Binder edits against an importin N-terminal domain-containing protein

The target is an importin N-terminal domain-containing protein from Mesangiospermae.

Target sequence: MALSESDLPAIYSFLTNSLSGDENVRKPAEEALAQCESRPGFCSCLMEIIGAKHLANQVDVRLMASLYFKNSINRYWRKRRDSS

Starting binder, the first baseline: GLSEHEMRKIFYKLVLQILPMPEERLKRILADPDISEEELVAIMKEGAAKVKAEAAAKGDKTKVTAVERFEREAYQ

Predicted complex (target, then binder):
């Protein structure tokens, strides 16, 4: 199932919760993000959050989005290299 | 398709949009196709350090933790 613009609120919530000091909030969010990583459209959703000027004060959430974006790119390139 | 090098530069330029810097400096960096990965990483490290120092001064543990994770993972 592909991720789309309608999934942005959920992904934003997962990123926010992944920063929580409360383990009961943080760990489920990290697991939800891990399940999103394999889905088409995840990188596009992350790019929307990274570039969202209305989130300018939420540097932490946008930096976390950038890390998931980087990890998705690295995973994509490793797969292409290994399969060739 | 884009090369791995080109994708890394896209990632670095996206991160710079998150970090505080003068708008004119950001425009020059984003418009420069010849800027090196080393220079982009140096600029990112400078910006991340500023965000972390400001967050620490305010006692914002969540933001400090996010920047510290970014610093451990983003340049690898």

All structures and outcomes here are computational predictions, and none has been measured.

1. What happens when binder Lys63 changes to Leu? The lysine sits in helix 4 and rests against target Asp60.

Result: The design ranks better and becomes the baseline. The leucine lies against target Val59 as well as Asp60, and its nonpolar side chain probably suits the valine better than a charged one. Binder Val51 leaves target Val59, but helix 4 gains contacts, including a hydrogen bond from binder Arg69 to the backbone of target Ser18.

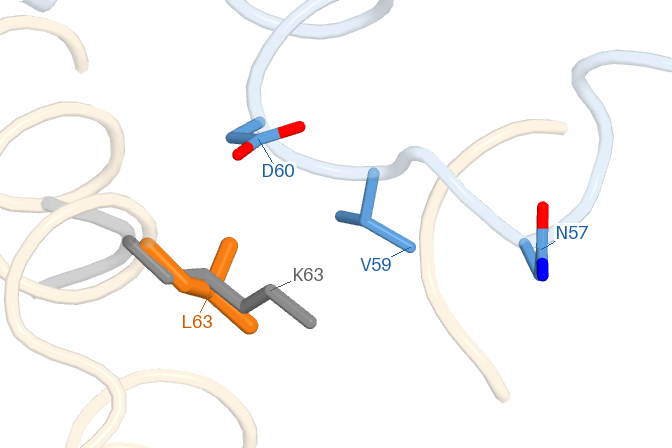
Binder Lys63 to Leu, with the old side chain gray, the new one orange, and target Asn57, Val59 and Asp60 blue. Dashes in these pictures mark polar contacts in a single prediction; the text counts only contacts that most of the models share.

2. How does the design fare with binder Ala74 changed to Asp? This loop alanine, just past helix 4, only grazes target Leu67 and Lys70.

Result: It ranks worse, so alanine stays. The aspartate forms a backbone hydrogen bond with target Lys70, but binder Arg69 loses its salt bridge to target Glu30, and binder Phe70 comes off target Leu67. A larger side chain here may unseat helix 4.

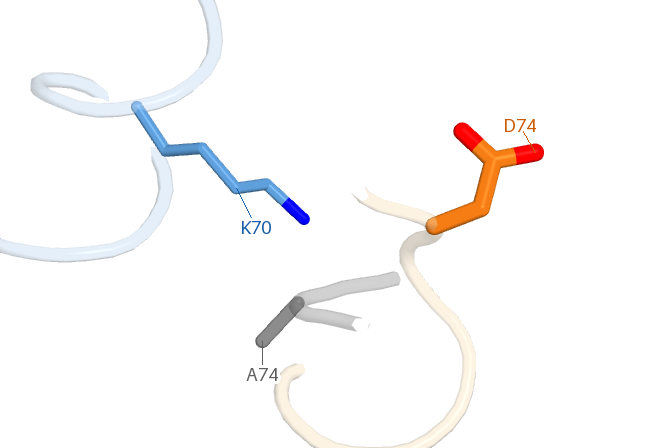
Binder Ala74 to Asp near target Lys70, with the old binder overlaid on the new pose.

3. What follows from changing binder Ala66 to Tyr? In helix 4, the alanine nestles against target Leu19 and Asp60.

Result: The edit is dropped because the design ranks worse. Tyrosine keeps both contacts, reaches target Met64 and hydrogen bonds to the backbone of target Leu19. However, binder Thr62 parts from target Leu19 and Asp60, and binder Arg69 from target Ser18. The bulky ring probably props its neighbors away from the surface.

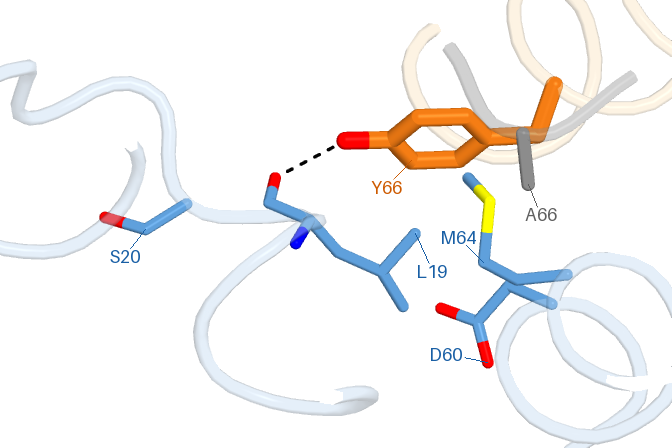
Binder Ala66 to Tyr beside target Leu19, Ser20, Asp60 and Met64.

4. Does changing binder Ser3 to Phe matter? The serine, in the loop before helix 1, just brushes target Trp77.

Result: The ranking is about the same, and serine is kept. Phenylalanine settles against target Trp77, while binder Glu4 loses its contact with that ring and binder Arg69 its hydrogen bond to target Ser18. The gain and losses may cancel.

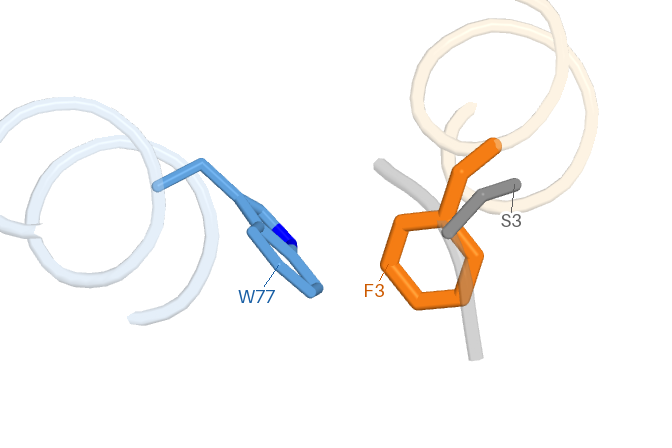
Binder Ser3 to Phe next to target Trp77.

5. What is the effect of changing binder Phe11 to Leu? From helix 1, the ring contacts target Ser66, Phe69 and Lys70.

Result: This design ranks about level with the baseline and is not adopted. Leucine keeps those partners and adds target Ile73, but binder Leu14 loses target Ile50 and Phe69, and binder Arg69 loses target Ser18. Another hydrophobic side chain apparently serves here, with some reshuffling.

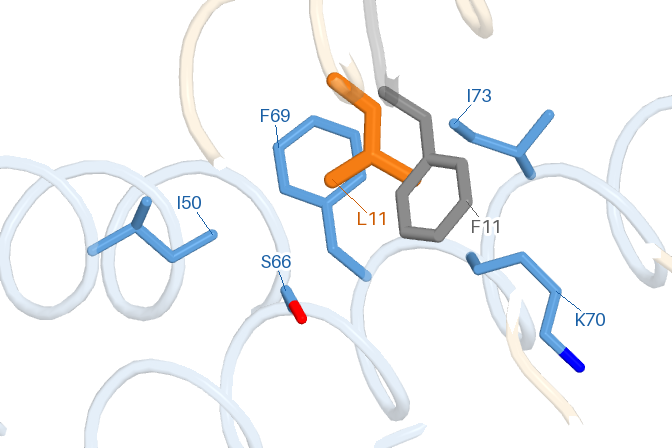
Binder Phe11 to Leu among target Ile50, Ser66, Phe69, Lys70 and Ile73.

6. Where does the edit of binder Leu14 to Ile leave the design? The helix 1 leucine lies on target Ile50 and Phe69.

Result: It ranks better, and Ile14 joins the baseline. Isoleucine touches the same residues plus target Met47. Branching closer to the backbone, it may fit this hydrophobic patch more snugly without adding bulk. In helix 4, binder Thr62 now hydrogen bonds to target Asp60, and binder Thr65 meets target Leu19.

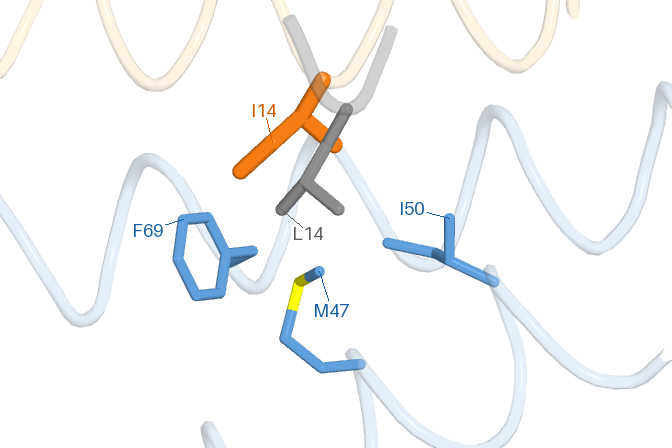
Binder Leu14 to Ile with target Met47, Ile50 and Phe69.

7. What if binder Lys58 changes to Ser? This helix 3 lysine has no lasting contact with the target.

Result: The ranking hardly moves, and lysine stays. Serine does not engage the target either, which probably explains the tolerance. A hydrogen bond appears elsewhere, between binder Glu4 and target Trp77, without evident benefit.

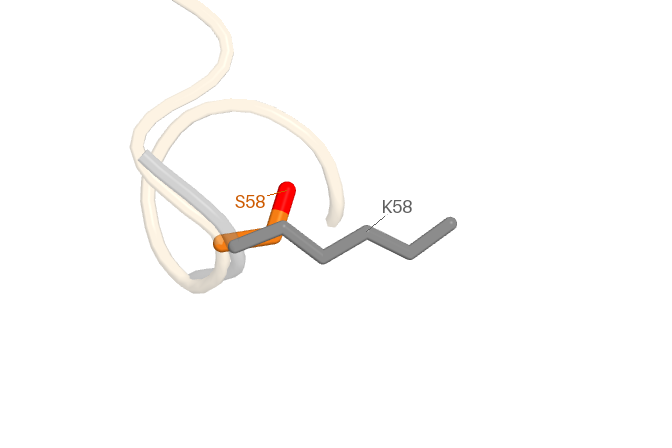
Binder Lys58 to Ser, with no target residue close enough to draw.

8. How does changing binder Pro33 to Glu affect the ranking? The proline lies in a loop away from the interface.

Result: There is little difference, so the baseline stands. Glutamate also finds no target partner. The loop seems to accept both a negative charge and the loss of proline's rigidity.

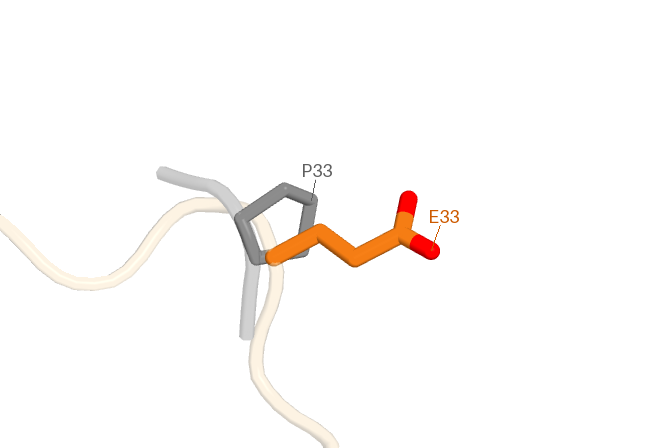
Binder Pro33 to Glu, with no target residue nearby to show.

9. What comes of changing binder Ala74 to Arg? The loop alanine lightly touches target Leu67 and Lys70.

Result: The design ranks far worse and is set aside. Arginine only skims target Lys70. Its bulk may be hard to accommodate, and its positive charge may repel the lysine, though the contacts alone do not explain so large a drop.

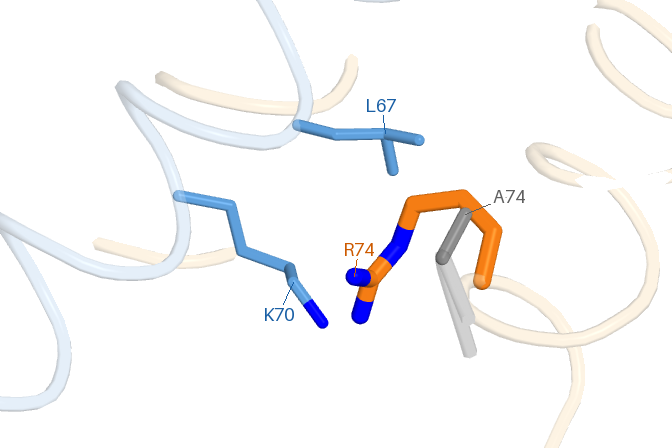
Binder Ala74 to Arg near target Leu67 and Lys70.

10. Does the ranking shift when binder Glu4 changes to Met? At the start of helix 1, the glutamate leans on target Trp77.

Result: It stays about the same, and glutamate is retained. Methionine contacts target Asn74 as well as Trp77. Both side chains can lay a stretch of carbon atoms against the tryptophan, which may be what counts here.

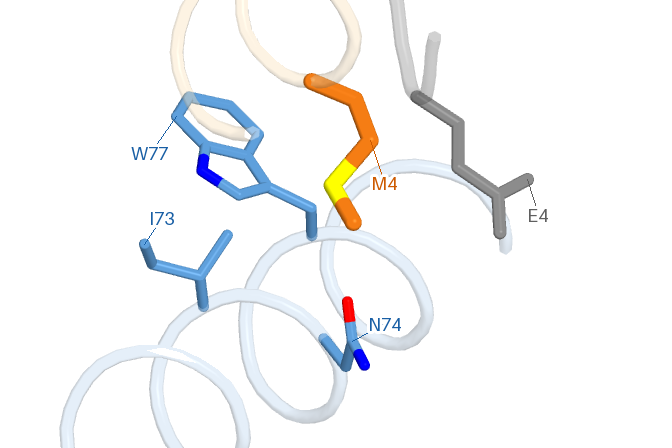
Binder Glu4 to Met beside target Ile73, Asn74 and Trp77.

11. What happens with binder Ile14 changed to Trp? The helix 1 isoleucine sits against target Met47, Ile50 and Phe69.

Result: This design ranks worse, leaving isoleucine in place. Tryptophan touches the same residues, but binder Met7 loses target Ile73. The large ring may displace helix 1, suggesting that the fit to this patch matters more than simply reaching it.

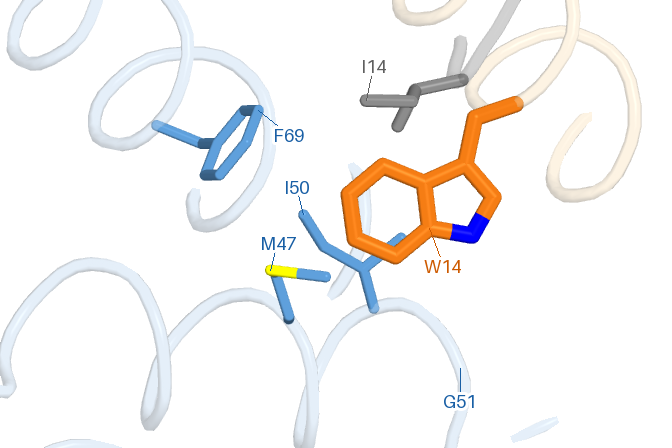
Binder Ile14 to Trp among target Met47, Ile50, Gly51 and Phe69.

12. How does the design respond to changing binder Leu63 to Lys, the starting residue? The helix 4 leucine contacts target Val59 and Asp60.

Result: It ranks worse, and leucine is kept. Lysine touches target Asp60 but gives up Val59. Binder Thr62 loses its hydrogen bond to target Asp60 and binder Arg69 its salt bridge to target Glu30, although binder Gln17 gains a backbone hydrogen bond with target Arg62. As in design 1, nonpolar contact with the valine seems to steady helix 4.

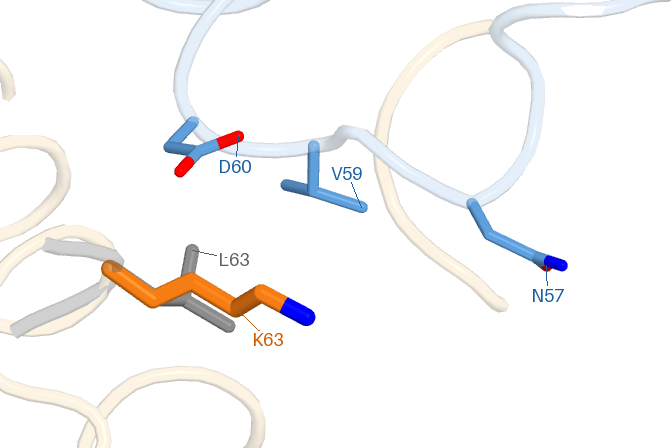
Binder Leu63 to Lys with target Asn57, Val59 and Asp60.

13. What does changing binder Phe70 to Trp do? This helix 4 ring rests on target Leu63 and Leu67.

Result: The design ranks worse, so the edit is not carried forward. Tryptophan keeps both leucines and hydrogen bonds to target Ser66. Further along the helix, binder Thr62 loses its bond to target Asp60 and binder Thr65 leaves target Leu19. The larger ring probably shifts the helix, at a cost that outweighs both the new bond and the separation of like charges on binder Asp60 and target Asp60.

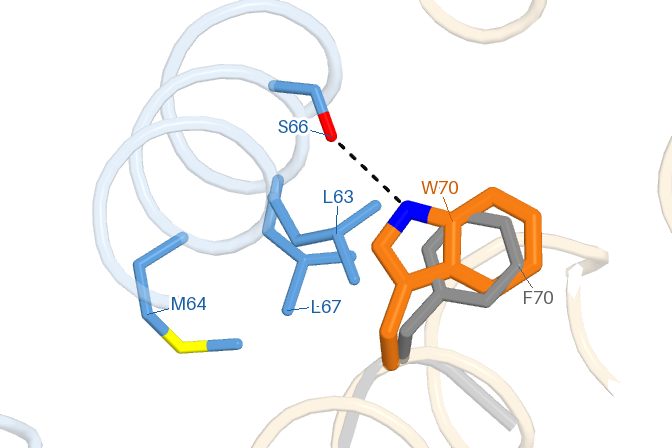
Binder Phe70 to Trp beside target Leu63, Met64, Ser66 and Leu67.

14. What if binder Leu19 changes to Lys? This leucine, in the loop after helix 1, makes only glancing contact with target Leu63.

Result: The ranking is far worse, and the baseline stands. Lysine finds no steady target partner. Binder Phe11 gains target Phe69, but binder Ile14 loses target Met47, and binder Thr65 and Ala66 both lose target Leu19. The binder's leucine may support the hydrophobic packing that positions both helices, a role poorly suited to a charged residue.

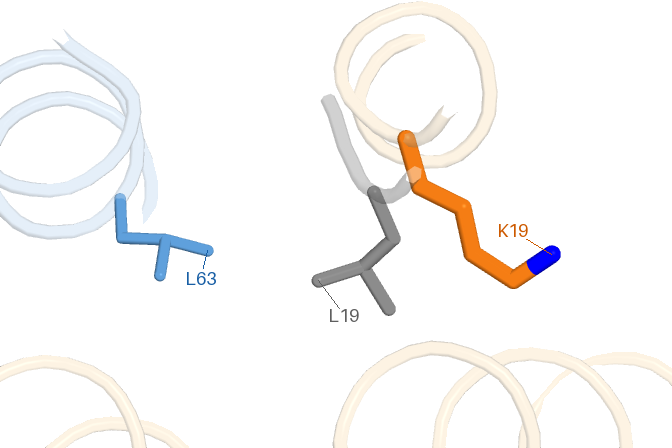
Binder Leu19 to Lys near target Leu63.

15. How does the design fare when binder Met44 changes to Thr? The methionine belongs to helix 3 and makes no consistent target contact.

Result: It ranks better and takes over as the baseline. Threonine is also off the interface, and binder Glu73 loses its backbone hydrogen bond with target Lys70. The contacts do not explain the gain, although altered packing within the binder is one possibility.

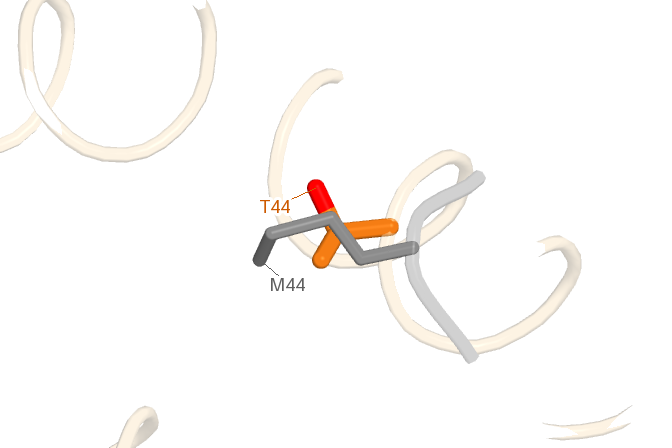
Binder Met44 to Thr, with no target residue within drawing range.

16. What does changing binder Lys58 to Ser do on this baseline? The helix 3 lysine still has no regular target partner.

Result: As in design 7, the ranking is essentially unchanged and lysine remains. Serine adds no contact, so this position seems to have little bearing on predicted binding.

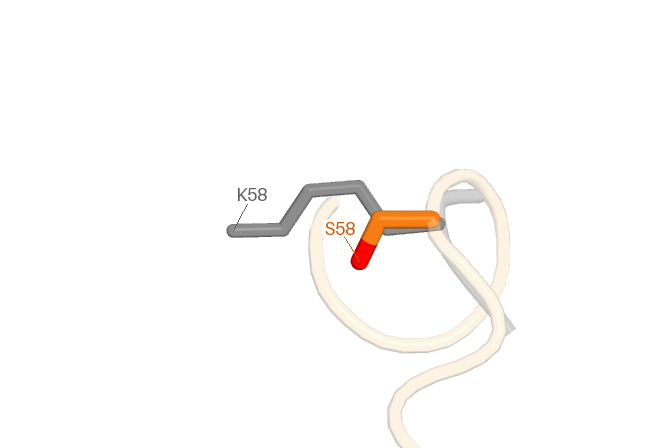
Binder Lys58 to Ser, with the target too distant to draw.

17. What is the effect of changing binder Tyr12 to Phe? The tyrosine is in helix 1 and has no sustained contact with the target.

Result: The two designs rank about equally, and tyrosine stays. Phenylalanine does not engage the target either, though binder Glu73 regains its backbone hydrogen bond with target Lys70. The tyrosine's hydroxyl appears dispensable.

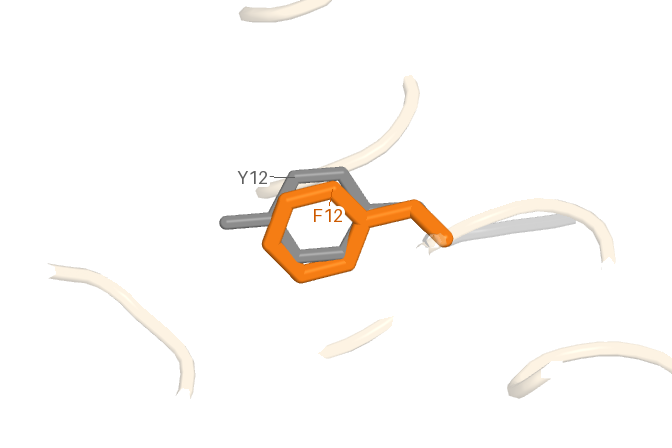
Binder Tyr12 to Phe, with no target residue near enough to show.

18. Does changing binder Thr62 to Gln matter? This helix 4 threonine hydrogen bonds to target Asp60.

Result: The ranking holds roughly steady, and the edit is not kept. Glutamine preserves the bond and reaches target Leu19. Binder Arg69 trades its hydrogen bond to target Ser18 for one to target Tyr68, and binder Glu73 again bonds with target Lys70. Either polar side chain seems able to partner the aspartate.

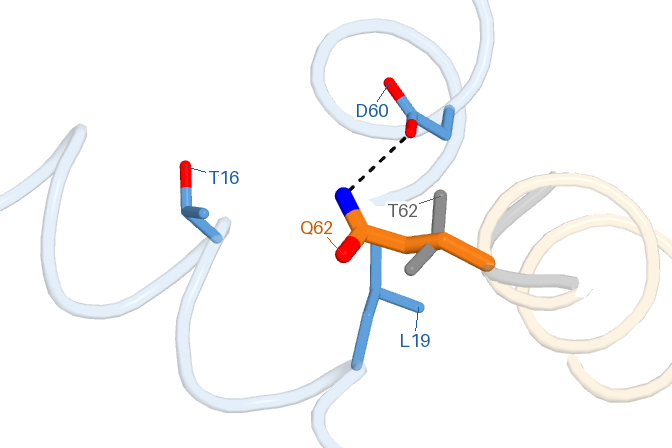
Binder Thr62 to Gln with target Thr16, Leu19 and Asp60.

19. What follows from changing binder Ala74 to Ile? The loop alanine sits at the edge of contact with target Leu67 and Lys70.

Result: The design ranks worse, and alanine remains. Isoleucine presses against target Lys70, a contact that does not itself explain the drop. Since acidic, basic and nonpolar replacements all rank worse, the position may need alanine's small size or its tendency to support the adjoining helix.

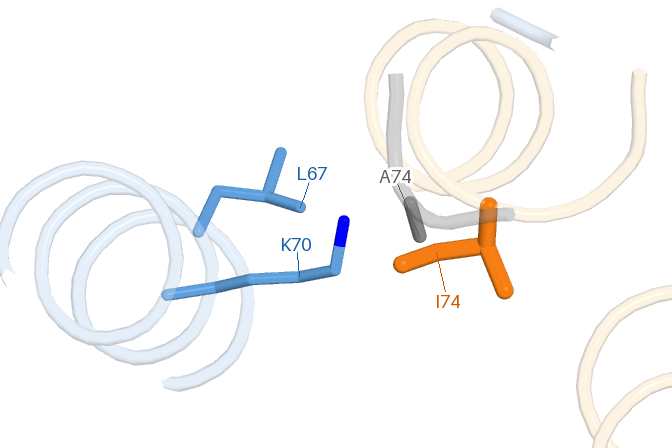
Binder Ala74 to Ile beside target Leu67 and Lys70.

The best overall is design 15, which carries the binder edits Lys63 to Leu, Leu14 to Ile and Met44 to Thr. It ranks far better than the start, and its interface is predicted with confidence.

Final binder sequence: GLSEHEMRKIFYKIVLQILPMPEERLKRILADPDISEEELVAITKEGAAKVKAEAAAKGDKTLVTAVERFEREAYQ

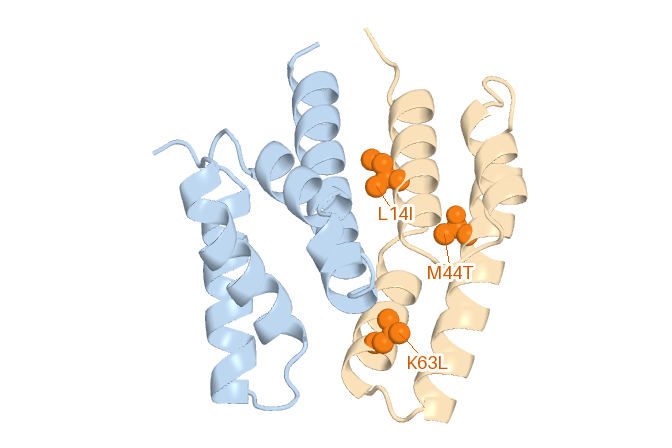
The whole final complex, with the target pale blue, the binder pale orange and the side chains that differ from the start as orange spheres.

Against this target, the predictions favor two binder helices presenting closely fitted hydrophobic side chains. On helix 1, binder Ile14 suits target Met47, Ile50 and Phe69 better than leucine or tryptophan, while position 11 accepts phenylalanine or leucine beside target Ser66 and Lys70. Binder Met7 covers target Ile73 and Trp77, and binder Ile18 meets target Ile50, Val59, Arg62 and Leu63, though neither is varied here.

On helix 4, they favor leucine at binder position 63 against target Val59, alanine at 66, phenylalanine at 70 against target Leu63 and Leu67, and a hydrogen bond donor at 62 for target Asp60. Binder Arg69 adds polar links to target Ser18 and Glu30. Away from the interface, threonine is preferred to methionine at binder position 44, for reasons that are unclear.

The predictions argue against tryptophan at binder positions 14 and 70, tyrosine at 66, lysine at 19 and 63, and larger replacements for alanine at 74. They favor keeping both helices seated over gaining a hydrogen bond that costs neighboring contacts.